Substitutions in a minibinder directed at a molybdopterin synthase sulfur carrier subunit

Target, the molybdopterin synthase sulfur carrier subunit of a Planctomycetaceae bacterium: MNIRLQLFAKAQDLVGAREVTLSLAPDATVGDLRTTLGETYPALVPLLPHLLFAANGGYVSDAAPLIEGHEYAAFPPVSGG

Starting binder, 64 residues: PSFEEAVREYGLDPKEARRTAREVYEYYRSQGASVEDIRRLREKYADEEDMRKLLTLVLAYAAQ

Here is the predicted structure of the unmutated complex.
Amino acid sequence: MNIRLQLFAKAQDLVGAREVTLSLAPDATVGDLRTTLGETYPALVPLLPHLLFAANGGYVSDAAPLIEGHEYAAFPPVSGG
Amino acid sequence: PSFEEAVREYGLDPKEARRTAREVYEYYRSQGASVEDIRRLREKYADEEDMRKLLTLVLAYAAQ
Repeated sequence: MNIRLQLFAKAQDLVGAREVTLSLAPDATVGDLRTTLGETYPALVPLLPHLLFAANGGYVSDAAPLIEGHEYAAFPPVSGG
Repeated sequence: PSFEEAVREYGLDPKEARRTAREVYEYYRSQGASVEDIRRLREKYADEEDMRKLLTLVLAYAAQ
């Protein structure tokens, strides 16, 4: 399954791209996306536990299944770490 | 709270906070969300501190 993820603000800066595509298992969750992001982009690791994920204008928890074709976004937290 | 108050309360750099709020606001608008939809989303997830704080900043930005 290919997941397109838009990156914003500091997350975009640390990756160096506005959007990335990640290949995940067909039954992967948002939590698996978070893990795969960190494995693919080590610069994100310090921010990774605090990233907030959205899909199609909502908000998704780590337990949520990933759905191919949804527009995912990752936002940095506002509480400065 | 006003945008400036939220930035101060959350200990953020004002320029980075404005960028984050703008970009997140633009994402939700691109998905068809109105300001009212964003407010309802904040209410729905008010118990999630990081999401509540982010959407508070976004809504304060939108009110300017």

The target site comprises a hydrophobic strand surface (Leu52, Ala54, Ala73, Phe75), flanked by the Phe8–Ala9 loop, the Asn56–Tyr59 loop and the Pro76–Val78 segment. Binder helices 2, 3 and 4 cover it. All structures and effects on binding described here are computational estimates, and none has been measured. Each design is compared with the template, the best design up to that point, initially the starting binder.

With Y28F and E43K, the binder likely ranks below the template. Binder Tyr28 hydrogen bonds to the backbone of target Gly58. Phenylalanine still lies against target Gly57 and Phe75 but loses Gly58, which may explain the decline. Position 43 makes no stable contact in either form.

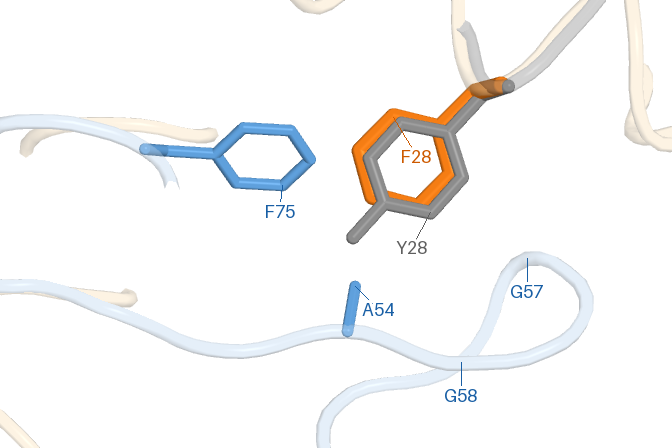
Y28F near target Gly57, Gly58 and Phe75, with the old side chain gray, the new one orange and target residues blue. In every panel, a dashed line is a polar contact in that particular model; the description keeps to bonds found in a majority of the models.

The M51I and K53W substitutions are predicted to reduce affinity. Binder position 51 retains its contact with target Tyr59. Trp53 rests on target Val78 as lysine does, but lacks the hydrogen bond to Ser79, a possible source of the loss.

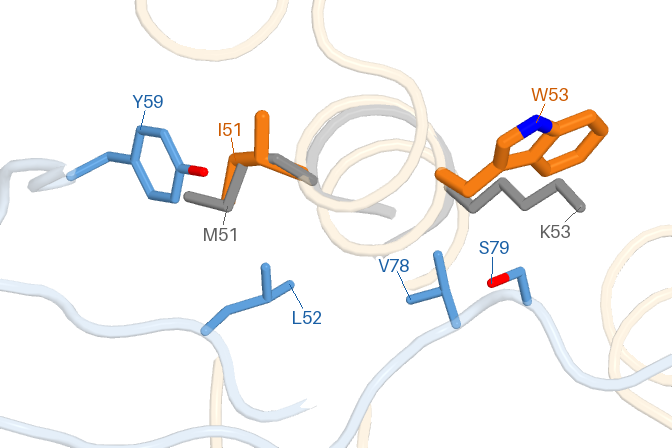
M51I and K53W with target Tyr59, Val78 and Ser79.

For R19E with L41I, the predicted outcome is a large loss of affinity. Binder Arg19 forms a salt bridge with target Asp13 and a hydrogen bond to the Ala9 backbone. Glutamate makes neither and would bring like charges together. Binder Leu41 contacts target Gly58, whereas Ile41 only grazes that loop.

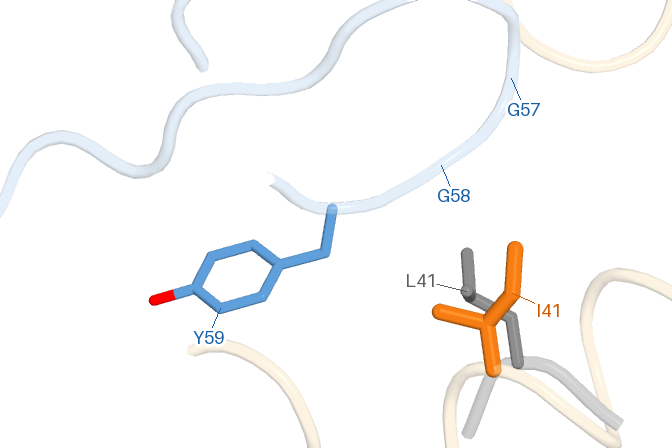
L41I beside target Gly57, Gly58 and Tyr59.

The E23M/M51T variant is expected to bind much more weakly than the template. In the template, binder Glu23 lies against target Phe8 and hydrogen bonds to the Ala9 backbone, while Met51 contacts target Tyr59. The variant cannot be placed reliably on the target, so contacts cannot explain the result.

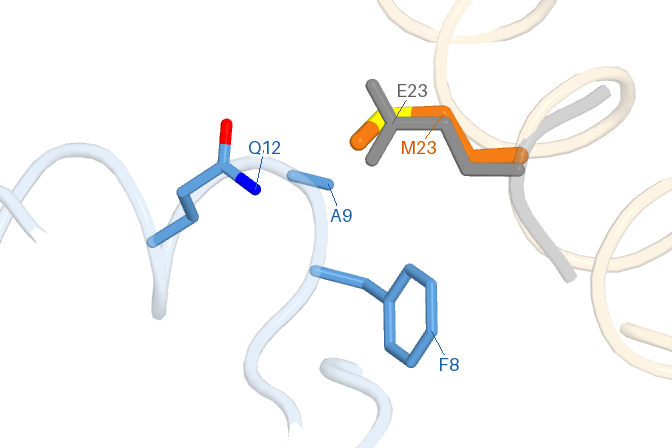
E23M near target Phe8, Ala9 and Gln12.

With R19M alone, the binder likely ranks far below the template. Methionine is long but uncharged, and keeps none of the arginine's contacts with target Ala9 and Asp13. Removing these interactions thus appears costly even without charge repulsion.

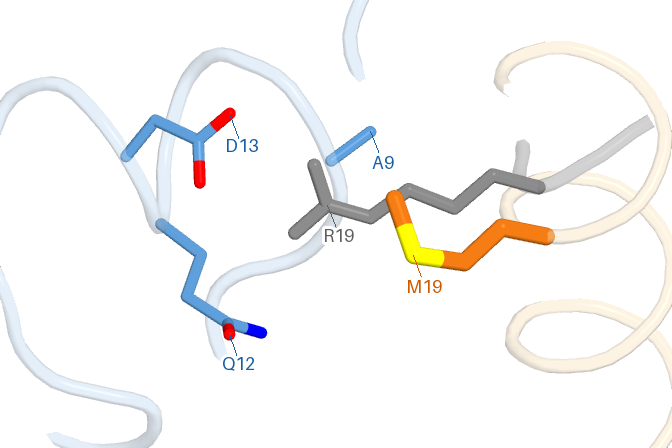
R19M with target Ala9, Gln12 and Asp13.

The T20L substitution enhances predicted affinity. Binder Thr20 scarcely reaches target Ala9 and Pro76, whereas leucine packs against both and also Val78, apparently filling a nonpolar gap. Binder Asp50 also gains contact with target Pro77. This design becomes the template.

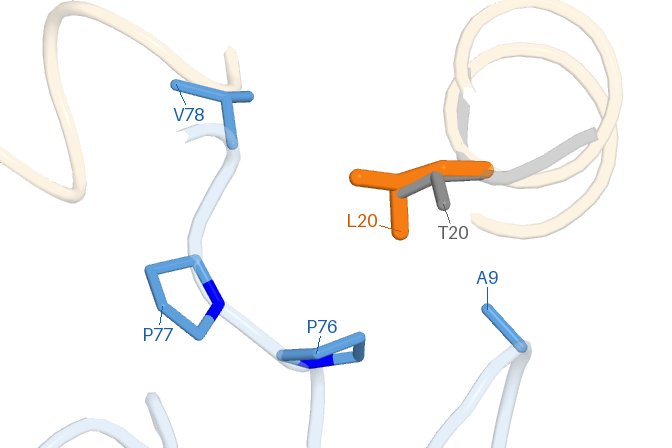
T20L among target Ala9, Pro76 and Val78.

For Y45K with E48D, the prediction is a loss of affinity. Both binder positions contact target Tyr59 before and after, so the contacts offer no clear explanation. Lysine and the shorter aspartate may cover its ring less well.

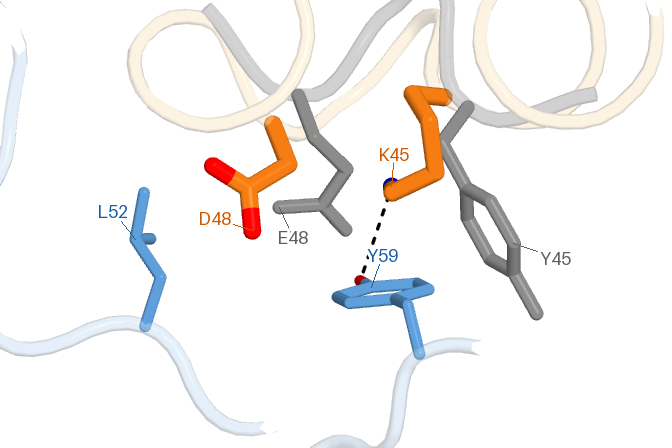
Y45K and E48D near target Leu52 and Tyr59.

The L20V variant is modelled as a weaker binder than the template. Like threonine, valine is short and β-branched, and it only brushes target Ala9 and Pro76 while losing Val78. Nonpolar character therefore seems insufficient without the reach of leucine.

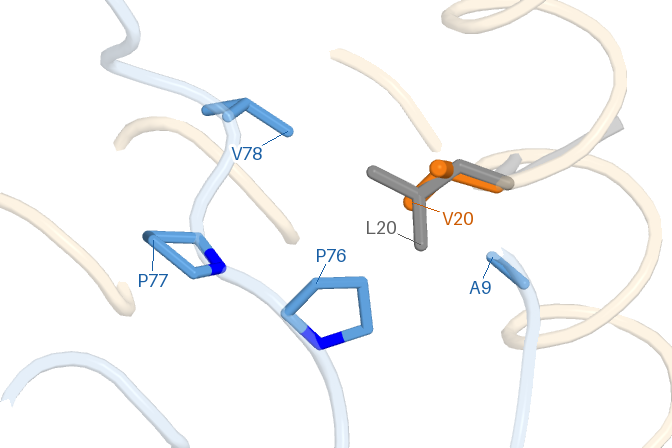
L20V facing target Ala9, Pro76 and Val78.

With Y28F and L54I, the binder likely ranks below the template. Binder Phe28 again lacks the hydrogen bond to target Gly58, and neighboring Tyr27 loses its own to the target Gly57 backbone. Ile54 preserves the leucine's contacts with target Leu52, Phe75 and Val78. The lost hydrogen bonds are a plausible cause, although neither substitution is isolated.

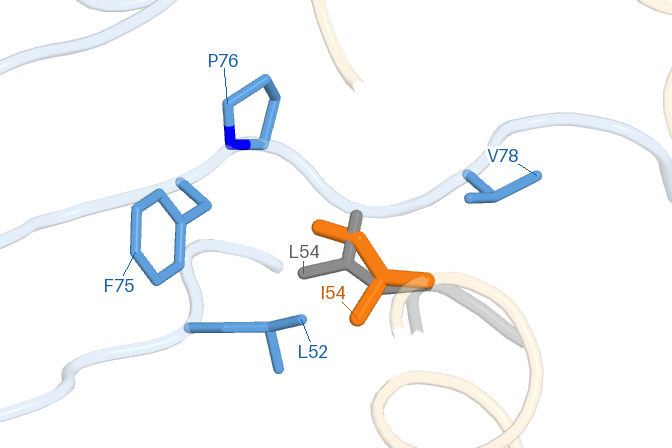
L54I against target Leu52, Phe75 and Val78.

The L41A and E48D substitutions sharply reduce predicted affinity. Binder Ala41 no longer reaches target Gly58, and Asp48 has only marginal contact with target Tyr59. Binder Tyr28 also loses its hold on target Gly58 and Phe75, suggesting that shortening both side chains loosens this flank.

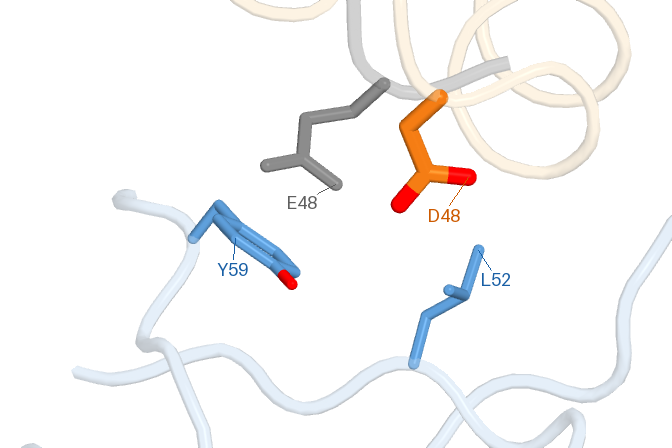
E48D beside target Leu52 and Tyr59.

For M51Y, the predicted outcome is essentially unchanged affinity. Binder Tyr51 adds target Leu52 to the methionine's contact with Tyr59. Binder Tyr28 and Leu41, however, lose interactions with target Gly58, and Glu23 with target Phe8, perhaps cancelling the benefit. The template is retained.

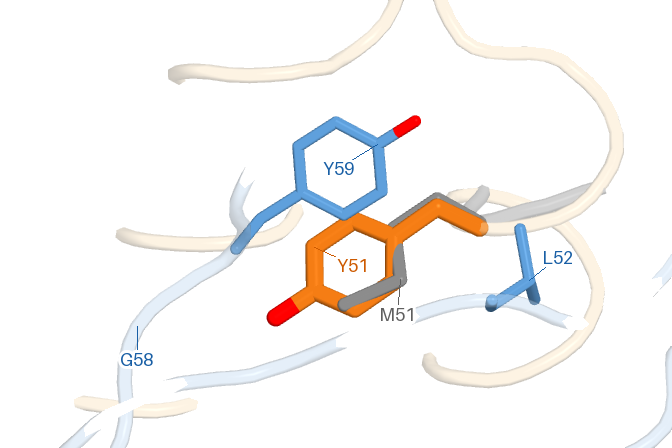
M51Y with target Leu52, Gly58 and Tyr59.

The L20Y/L54I variant is expected to bind far more weakly than the template. Binder Tyr20 adds contact with target Phe8 and a hydrogen bond to the Pro76 backbone. However, binder Arg19 and Glu23 lose their hydrogen bonds to target Ala9, and Ile54 barely meets the surface that leucine covers. The ring may be too bulky, wedging the partners apart.

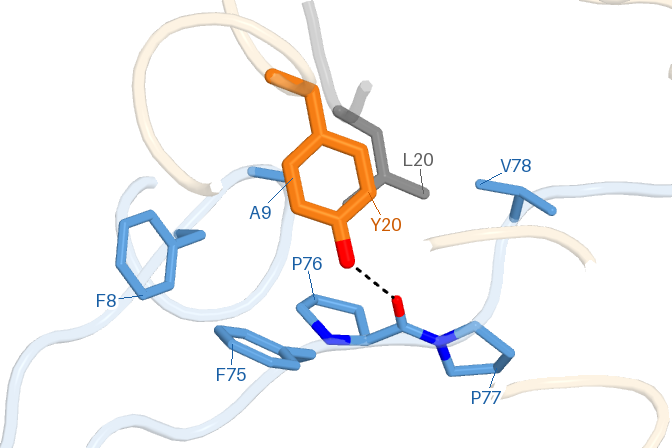
L20Y among target Phe8, Ala9, Pro76 and Val78.

With L41E and M51Y, the binder likely ranks above the template. Binder Glu41 exchanges the leucine's contact with target Gly58 for a hydrogen bond to the Tyr59 backbone, while Tyr51 again spans target Leu52 and Tyr59. Binder Tyr28 loses its hydrogen bond to target Gly58. Since M51Y alone is neutral, the gain probably comes from the carboxylate engaging an exposed backbone NH, possibly aided by Tyr51. Both substitutions enter the template.

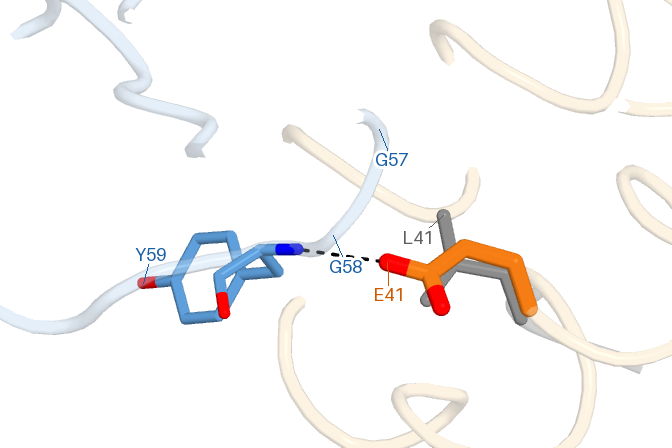
L41E alongside target Gly57, Gly58 and Tyr59.

The A6L and Y28F substitutions are predicted to enhance affinity, and both are carried forward. Binder position 6, in helix 1, has no stable target contact, and Phe28 meets target Gly57 and Phe75 just as tyrosine does. Contacts therefore do not explain the gain. Unlike in the earlier Y28F designs, the template's hydroxyl has no hydrogen bond to the target, so removing it may now cost little.

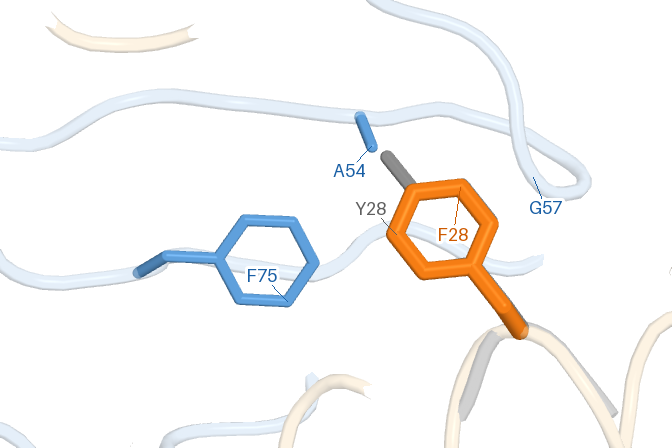
Y28F near target Ala54, Gly57 and Phe75.

For E48S with D50K, the computed outcome is a large loss of affinity. Binder Glu48 packs against and hydrogen bonds to target Tyr59, which serine hardly reaches. Binder Lys50 keeps target Leu52 and gains a hydrogen bond to His50, but gives up Pro77. The new bond apparently fails to offset these losses.

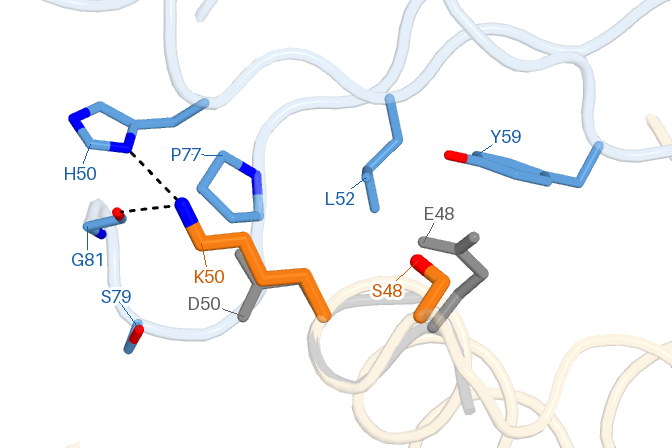
E48S and D50K with target His50, Leu52, Tyr59 and Pro77.

The V24T/F28A variant is predicted to be a much weaker binder than the template. Binder Thr24 still touches target Phe75 but brings a hydroxyl to a nonpolar surface, and Ala28 loses both target Gly57 and Phe75. Poorer burial of Phe75 is a likely reason. The template is retained.

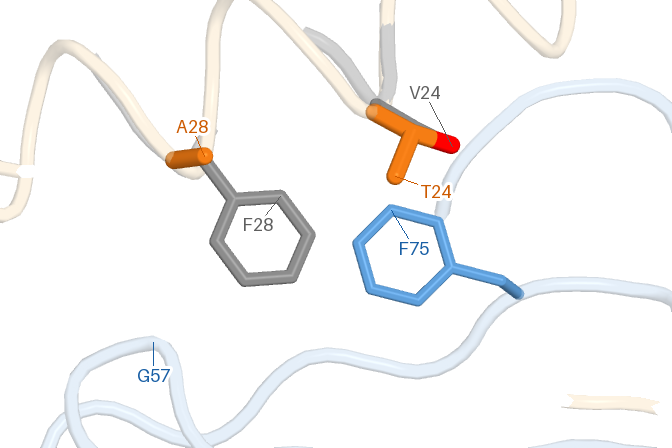
V24T and F28A facing target Gly57 and Phe75.

The best design carries A6L, T20L, Y28F, L41E and M51Y. It has a confidently modelled interface and is predicted to bind far better than the starting binder.

Final binder: PSFEELVREYGLDPKEARRLAREVYEYFRSQGASVEDIRREREKYADEEDYRKLLTLVLAYAAQ

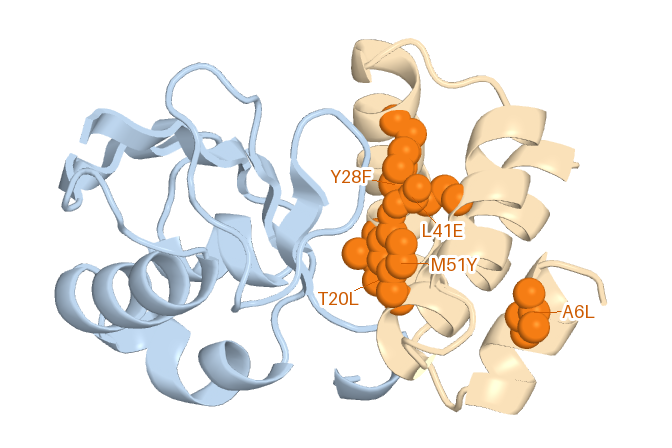
The final complex, with the target pale blue, the binder pale orange and side chains that differ from the start as orange spheres.

The predictions favor a fitted nonpolar center with polar anchors around it. Binder Leu20 fills the space between target Ala9, Pro76 and Val78, while Val24, Leu54 and an aromatic ring at position 28 cover target Phe75. Binder Tyr27, never varied, lies across target Phe8, Ala73 and Phe75 and hydrogen bonds to nearby backbone. On one flank, the models favor binder Arg19 paired with target Asp13, with Glu23 also holding the target Ala9 backbone. On the other, they favor glutamates at binder positions 41 and 48, long enough to reach the backbone and side chain of target Tyr59, with methionine or tyrosine at position 51.

The clearest changes to avoid are removing Arg19 and shortening Leu20. Evidence from paired substitutions also argues against a bulky ring at binder position 20, isoleucine at 54, small side chains at 28, 41 or 48, and dropping the Tyr28 hydroxyl while it still bonds to the target. Added contacts do not appear to help when they displace existing anchors.